Mutating a minibinder against a BLOC-1-related complex subunit 6 protein

The target is the BLOC-1-related complex subunit 6 C-terminal helix domain-containing protein from Brassicaceae.

Target sequence, possibly a single domain: MEAGAKVDVDRPVDEDSSAATDSVQDYGGRSEPSSLNQAEILRTLATVEKDSQAIAESFSSLFVSLRSTLSEATGSSVDHMSCFGDAAGRLQETALDAATKGNRYINSCLRLNEEIKGVENLAARLKHLRRNVDVLDTAVNKLLRPP

Starting minibinder: PSDDDDDDIDDLRKLKKAIELIQLILDRLQKIIDKIKKSDDPETILKKFDELDRWSELLAEVVEIARTGDFSRLDEARDKYDRILDEFDDDDDN

Co-folded model of the target and the binder:
């Protein structure tokens, strides 16, 4: 009796992380002092590049979110004015519609304020990046000017 | 003082120039962030975020130039710096 063998005895090791391969990259760090300084500069540059790319991606994401929120807030204000301008014969219905659109406008402005808080977090990350760049600058200056 | 020092020194000087450009871009980013924090006008904030996006993209480019040592791109990156500065300088109080 050899029924349809839907045999999936293969162990799915899909979640196996290759962390060991990624963590052992820098082998030749035992060079002369000038070579050691160059390796330190290259390592610091790699960290600065990673952080600057993350910051740039964060600003782009924040910009898209803020632009969307601002466009919604601006559109709600224009709709409110247009609704009010059409109110000549239906004041009660227009007033309710204007109040509803006004609430959307206020909620969009509150969201804008929350998105601006993200700028403060990015400013802190930018200060950290600047410290790393200043360390790099100091290391390069020592290599250019003998003490 | 040797002939090997000339090539290493030249690369270090180019790296120094890239670091200086990075520092200039970080200064622009900080100024714009400070203006965003003080502004309550949504259209001004949106324009400042557009400027932030341009500077942060250039920052990542110059850091890549410095990391890879592809300094042939540094003059073009400096030209981009000047173009961004000119493009947004009309709105700047500097």
């Amino acid at each position: 009796m050899e029924a349809g063998a839907k045999v999936d005895v293969d162990r799915p090791v899909d979640e196996d992380s290759s962390a060991a391969t990624d963590s052992v990259q820098d082998y030749g760090g035992r060079s002369e002092p000038s070579s050691l300084n160059q390796a330190e500069i290259l390592r610091t540059l790699a960290t600065v590049e990673k952080d600057s790319q993350a910051i740039a991606e964060s600003f782009s994401s924040l910009f898209v979110s803020l632009r969307s929120t601002l466009s919604e807030a601006t559109g709600s204000s224009v709709d409110h004015m247009s609704c009010f301008g059409d109110a000549a014969g239906r004041l009660q219905e227009t007033a309710l519609d204007a109040a509803t659109k006004g609430n959307r406008y206020i909620n969009s402005c509150l969201r804008l304020n929350e998105e601006i808080k993200g700028v403060e977090n990015l400013a802190a990350r930018l200060k950290h990046l600047r410290r790393n760049v200043d360390v790099l600058d100091t290391a390069v200056n020592k290599l250019l000017r003998p003490p | 003082p040797s002939d090997d020092d000339d090539d290493d020194i030249d690369d270090l000087r180019k790296l120094k120039k890239a670091i200086e450009l990075i520092q200039l871009i970080l200064d622009r980013l900080q100024k714009i962030i400070d203006k965003i924090k003080k502004s309550d006008d949504p259209e001004t904030i949106l324009k400042k975020f557009d400027e932030l996006d341009r500077w942060s993209e250039l920052l990542a480019e110059v850091v890549e130039i410095a990391r890879t040592g592809d300094f042939s791109r540094l003059d073009e990156a400096r030209d981009k710096y000047d173009r961004i500065l000119d493009e947004f300088d009309d709105d700047d109080d500097n």

Every structure and binding outcome here comes from computation rather than from experiment.

Step 1. Q: In the binder's first helix, Lys16 forms a salt bridge with target Asp137, hydrogen-bonds to Asn141 and rests against Leu144. Is the K16F version predicted to bind better than the running best, here the starting design? A: No, far worse, and it is dropped. The complex can no longer be modelled with confidence. Phenylalanine has neither a charge nor a hydrogen-bond donor, so losing lysine's polar partnerships is the likely cause.

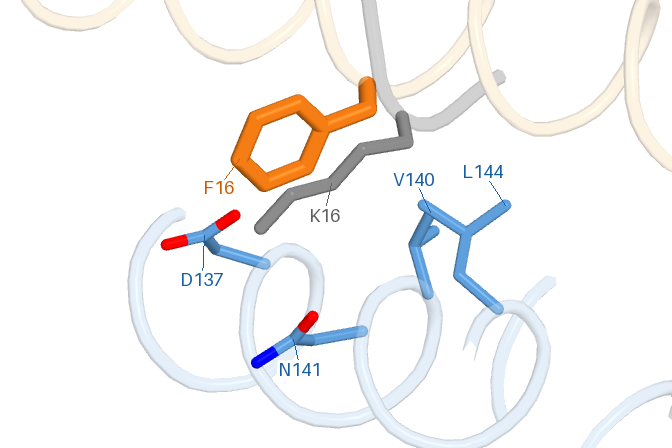
K16F beside target Asp137, Val140, Asn141 and Leu144, with the old side chain gray, the new one orange and target residues blue. Each close-up shows one of several predicted models, with close polar atoms joined by dashes; the text follows the consensus of the predictions, so the two can differ.

Step 2. Q: Binder Ser56, in the second helix, lies against the target's Ala56. Is the predicted effect of S56A on affinity enhancing, neutral or detrimental? A: Neutral, so the serine stays. The alanine keeps that contact and also meets target Phe59. A small side chain seems to suffice here, with or without a hydroxyl.

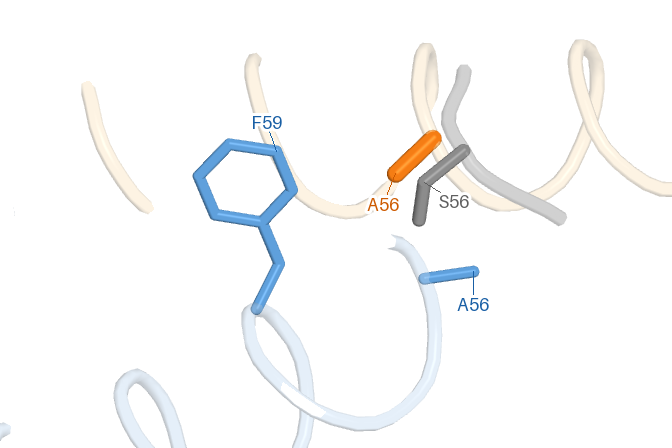
S56A with target Ala56 and Phe59.

Step 3. Q: Binder Asp50, in the second helix, leans on target Phe63. Is D50E favourable or unfavourable for predicted binding? A: Favourable, and it becomes the running best. Glu50 still meets Phe63. Elsewhere, binder Leu46, Asp53 and Ala60 gain packing against target Leu66, Ser60 and Gln53 respectively, while binder Ile33 loses target Phe59. The longer side chain may let the helix settle more closely.

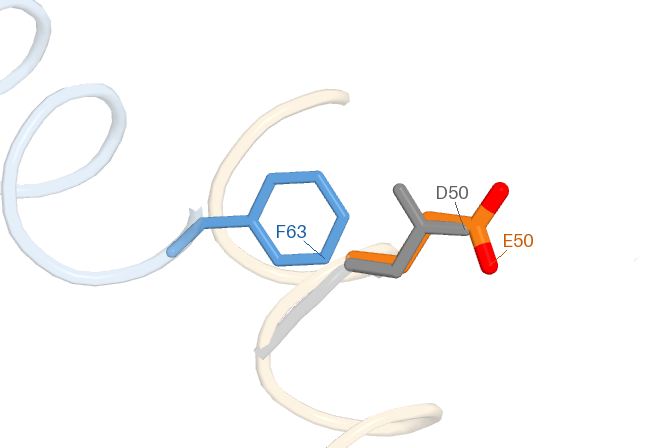
D50E with target Phe63, the old binder overlaid on the new pose.

Step 4. Q: Binder Ile19, in the first helix, touches target Leu136, Asp137 and Val140. Binder Arg67, in the second, lies along target Leu45, Ala46 and Glu49, forming a salt bridge with the glutamate. Does I19V with R67P give a better predicted binder? A: No, a much poorer one, and both are discarded. Val19 loses Val140, and Pro67 only grazes Leu45. Proline removes the salt bridge and tends to disrupt helices, making it the likelier culprit, though the pair is not separated.

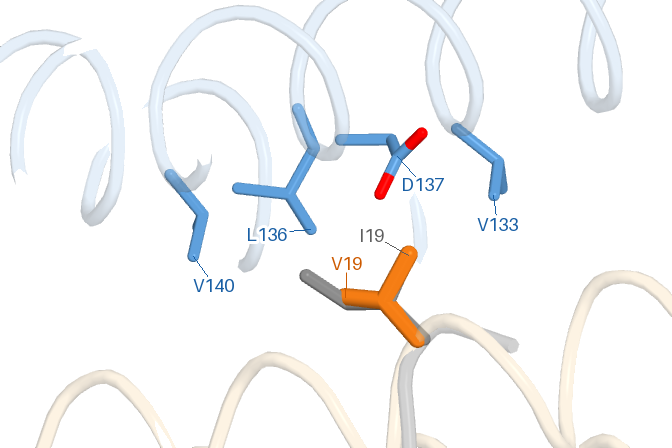
I19V with target Val133, Leu136, Asp137 and Val140.

Step 5. Q: Binder Glu43, early in the second helix, just brushes target Leu70 and Thr74. How would you classify the computed effect of E43D? A: Neutral, and the running best stands. The shorter aspartate makes no lasting contact with the target, which suggests that the original touch contributes little.

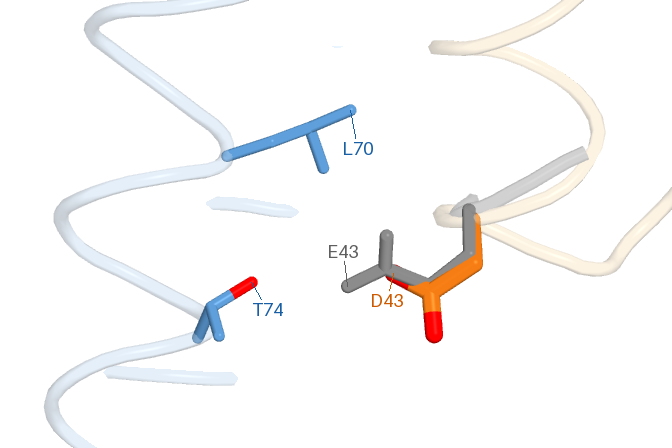
E43D with target Leu70 and Thr74.

Step 6. Q: Binder Leu15, in the first helix, touches target Val140, and binder Asp53, in the second, sits against target Ser60 and Phe63. Are L15M and D53L together expected to help or hurt binding? A: They hurt it greatly in the prediction and are rejected. No reliable pose emerges, so contacts cannot explain the result. Leucine may be a poor neighbour for the polar Ser60, but either mutation could be responsible.

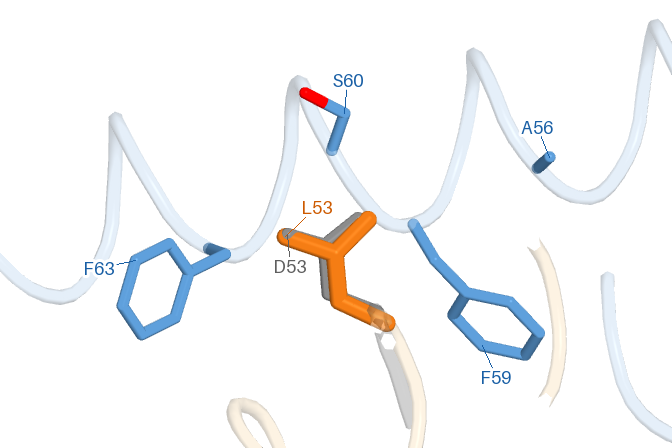
D53L with target Ala56, Phe59, Ser60 and Phe63.

Step 7. Q: Binder Gln30, in the first helix, only skims target Lys127, and binder Glu61, in the second, has no regular partner on the target. Is the version with Q30L and E61W predicted to beat the running best? A: Yes, and both mutations are carried forward. Leu30 nestles against target Ala123, Leu126 and Lys127, while Trp61 stays off the interface. Binder Gln23 and Leu26 also gain contact with target Arg130 and Leu129 respectively. Leucine covering a largely nonpolar patch is the plausible reason, although it is not tested alone.

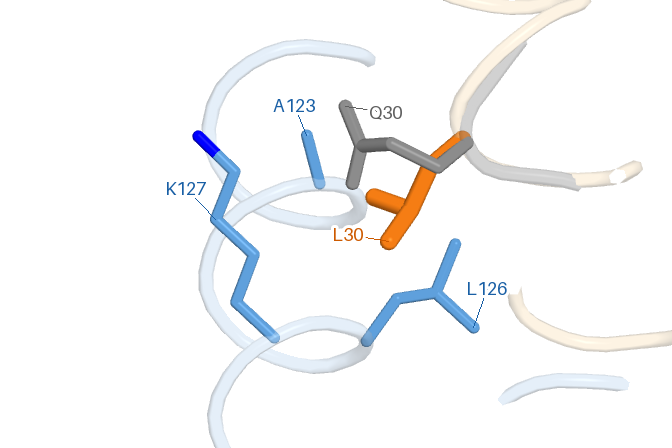
Q30L with target Ala123, Leu126 and Lys127.

Step 8. Q: In the binder's first helix, Gln23 lies against target Arg130 and Val133 and hydrogen-bonds to Asp134, while Asp27 forms a salt bridge with Arg130. In the second, Ile45 touches target Ile116. Do Q23W, D27Q and I45M together enhance predicted affinity, leave it alone or reduce it? A: They reduce it, and none is kept. Trp23 retains the packing but loses the hydrogen bond, Gln27 offers Arg130 only a neutral hydrogen bond, and Met45 still meets Ile116. Weaker polar pairing around Arg130 and Asp134 may be the cost, though no single mutation can be blamed.

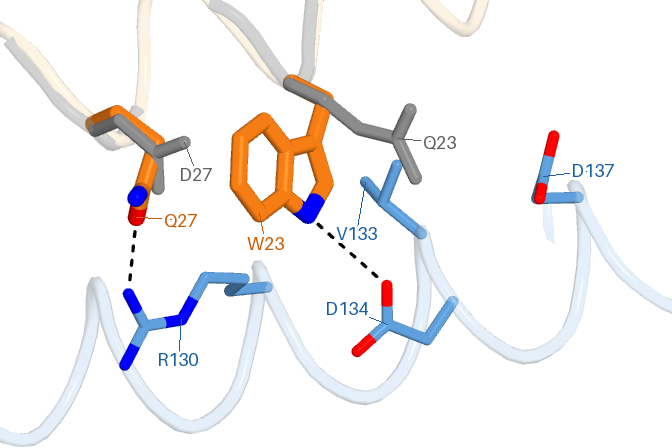
Q23W and D27Q with target Arg130, Val133, Asp134 and Asp137.

Step 9. Q: Along the binder's second helix, Phe49 contacts target Leu62, Leu66 and Val119, Leu52 contacts target Phe59, and Ala60 contacts target Gln53. Is the combination of F49A, L52M and A60V favourable or unfavourable? A: It is predicted to be favourable, and all three join the running best. Ala49 trades the ring's partners for target Phe63, Met52 keeps Phe59, and Val60 adds target Ser52. In the first helix, binder Leu29 and Ile33 now reach Phe59, and Ile33 also reaches target Leu122. Removing the bulky ring may let that helix move closer, but the credit belongs to the set.

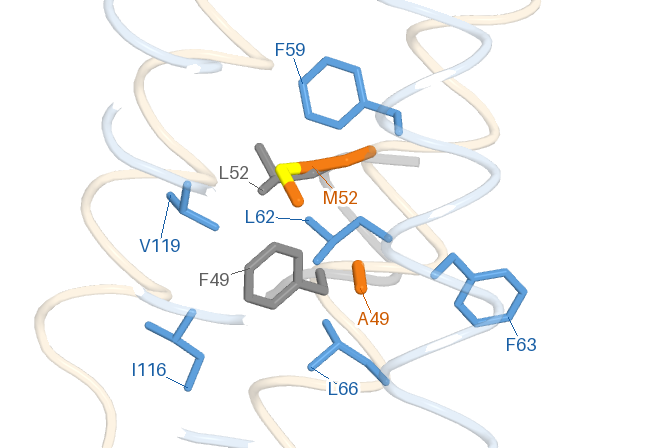
F49A and L52M with target Phe59, Leu62, Phe63, Leu66, Ile116 and Val119.

Step 10. Q: Binder Asp53 rests on target Ser60 and Phe63, binder Arg67 touches target Leu45 and pairs with Glu49, and binder Asp90 sits in a loop clear of the target. Do D53S, R67K and D90A make a better predicted binder? A: No, a poorer one, so they are set aside. Ser53 hardly reaches its neighbours, Lys67 keeps the salt bridge but loses Leu45, and Ala90 remains unengaged. Binder Pro42 also slips off target Leu70. Thinner packing along the second helix probably accounts for the drop.

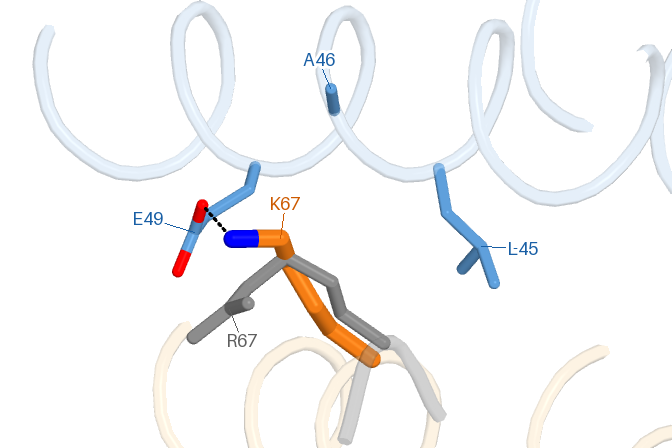
R67K with target Leu45, Ala46 and Glu49.

Step 11. Q: In the binder's first helix, Lys14 has no consistent target contact, while Gln23 touches target Arg130 and Val133 and hydrogen-bonds to Asp134. Where do K14Q and Q23K fall in the prediction: enhancing, neutral or detrimental? A: Neutral, and neither is adopted. Gln14 stays uninvolved. Lys23 keeps the packing and swaps the hydrogen bond for a salt bridge with target Asp137, but puts its positive charge near Arg130. Binder Lys37 also loses its salt bridge with target Glu120. The gains and losses may simply cancel.

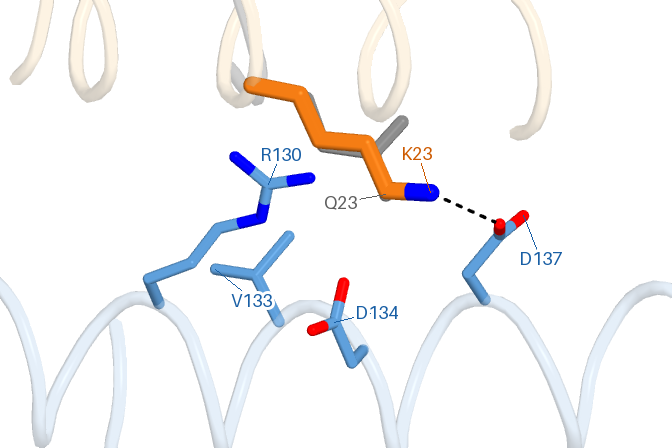
Q23K with target Arg130, Val133, Asp134 and Asp137.

Step 12. Q: Binder Asp4, near the start of the first helix, is free of the target, while Leu26 further along lies against target Leu129, Arg130 and Val133. Would the model count D4N with L26E as favourable? A: It counts them as unfavourable, and the running best is unchanged. Asn4 is also free of the target. Glu26 gains a salt bridge with Arg130 but loses Val133. A charge on this hydrophobic patch probably costs more than the bridge repays.

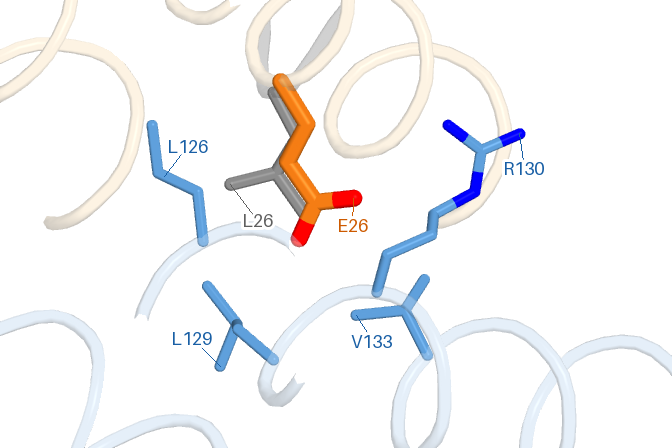
L26E with target Leu126, Leu129, Arg130 and Val133.

Step 13. Q: Binder Ile22, in the first helix, touches target Val133, whereas binder Asp4 and the terminal Asn94 have no settled partners. Is the version with D4L, I22M and N94S expected to outdo the running best? A: No, they are on par, and the mutations are left behind. Met22 keeps Val133, Leu4 lightly brushes target Gln38 and Leu143, and Ser94 stays out of contact. One hydrophobic side chain appears to stand in for another at position 22.

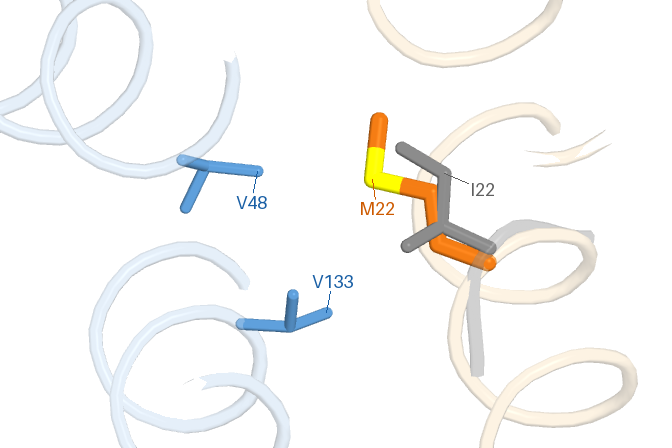
I22M with target Val48 and Val133.

Step 14. Q: Pro1, at the binder's N-terminal tip, makes no sustained contact with the target. Which label fits the predicted effect of P1G? A: Neutral, so the proline remains. Glycine does not engage the target either, and extra flexibility here probably leaves the interface undisturbed.

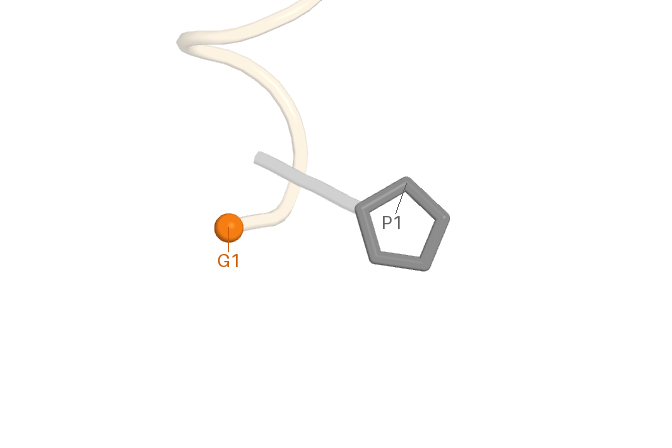
P1G, with the old binder overlaid on the new pose and no target residue near enough to draw.

Step 15. Q: Binder Asp53 still meets target Ser60 and Phe63, and binder Arg67 still meets target Leu45 and Glu49. Without D90A, are D53S and R67K favourable or unfavourable for computed binding? A: Unfavourable, and they are dropped again. Ser53 only grazes target Phe59, Ser60 and Phe63, while Lys67 holds its salt bridge to Glu49 but misses Leu45. The decline thus does not need D90A, and lost packing at one or both positions is the likely cause.

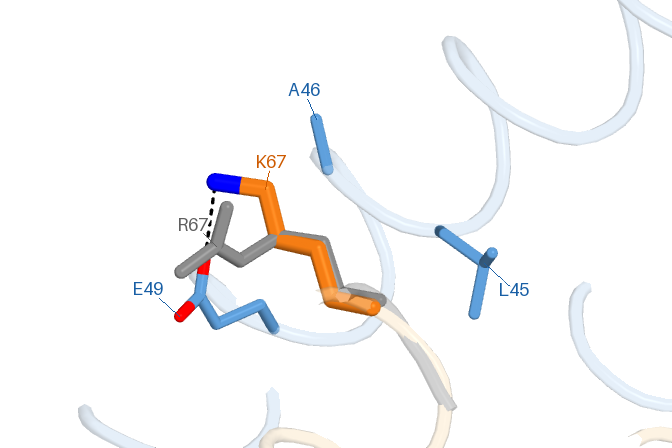
R67K alongside target Leu45, Ala46 and Glu49.

Step 16. Q: Binder Asp53 lies against target Ser60 and Phe63. Does D53N alone give a better predicted binder than the running best? A: No, the two are level, and aspartate is retained. Asn53 keeps both contacts, so the negative charge looks dispensable. Taken with the serine and leucine variants, which carry other mutations too, this hints that a polar side chain of aspartate's size suits the spot.

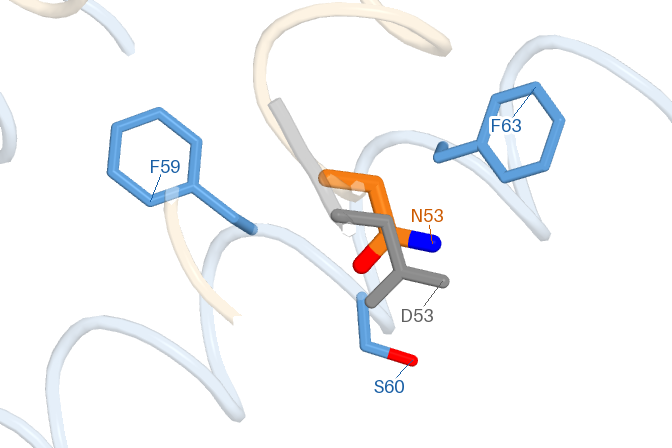
D53N with target Phe59, Ser60 and Phe63.

Step 17. Q: In the binder's first helix, Ile9 only just reaches target Leu144, while Ile33 fits among target Phe59, Val119, Leu122 and Ala123. Are I9Y and I33V together enhancing, neutral or detrimental for predicted affinity? A: Detrimental, and neither is kept. Tyr9 settles against Leu144 and binder Lys37 gains target Val119, but Val33 loses Leu122 and binder Leu30 loses Ala123. Valine may underfill this hydrophobic pocket, though a cost from the tyrosine cannot be excluded.

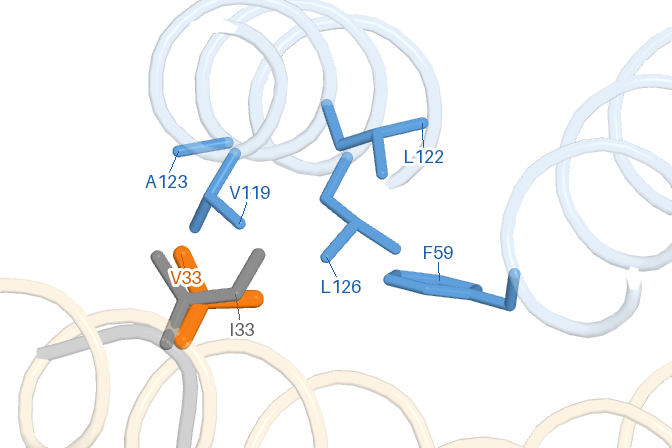
I33V with target Phe59, Val119, Leu122, Ala123 and Leu126.

The overall best is the design from step 9, carrying D50E, Q30L, E61W, F49A, L52M and A60V. Its interface is modelled with confidence, and it is predicted to bind far better than the start.

Final sequence: PSDDDDDDIDDLRKLKKAIELIQLILDRLLKIIDKIKKSDDPETILKKAEEMDRWSELLVWVVEIARTGDFSRLDEARDKYDRILDEFDDDDDN

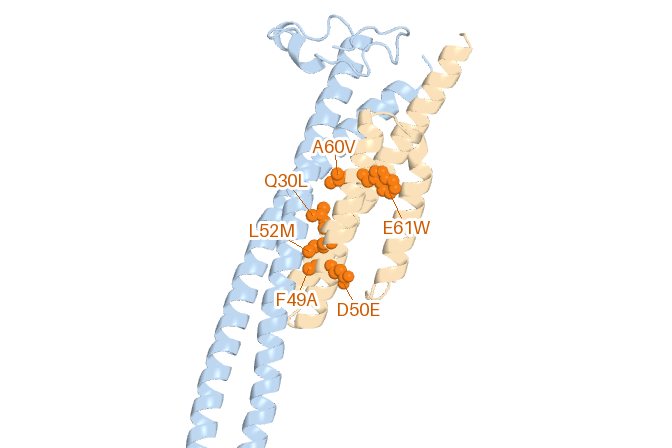
The final complex, with the target pale blue, the binder pale orange and the side chains that differ from the start as orange spheres.

For this target, the predictions favor a hydrophobic stripe along the binder's first helix. Leu12, Leu15, Ile19, Ile22, Leu26, Leu29, Leu30 and Ile33 cover the target from Val119 to Leu144, with Leu29 and Ile33 also reaching Phe59. Polar partners line the stripe: binder Lys16 with target Asp137 and Asn141, binder Gln23 with target Asp134, binder Asp27 with target Arg130, and binder Lys37 with target Glu120.

On the binder's second helix, the predictions favor Leu46, a small residue at 49 and glutamate at 50 around target Phe63, with Met52 against target Phe59 and Val60 against target Ser52 and Gln53. Aspartate or asparagine suits binder position 53, serine or alanine suits 56, and Arg67 both pairs with target Glu49 and touches Leu45.

The clearest thing to avoid is replacing binder Lys16 with phenylalanine. Less certainly, because they come with other mutations, the predictions argue against a charge at binder position 26, losing the charge at 27, valine at 19 or 33, serine or leucine at 53, and proline or lysine at 67. Changes at the binder's very ends make little predicted difference.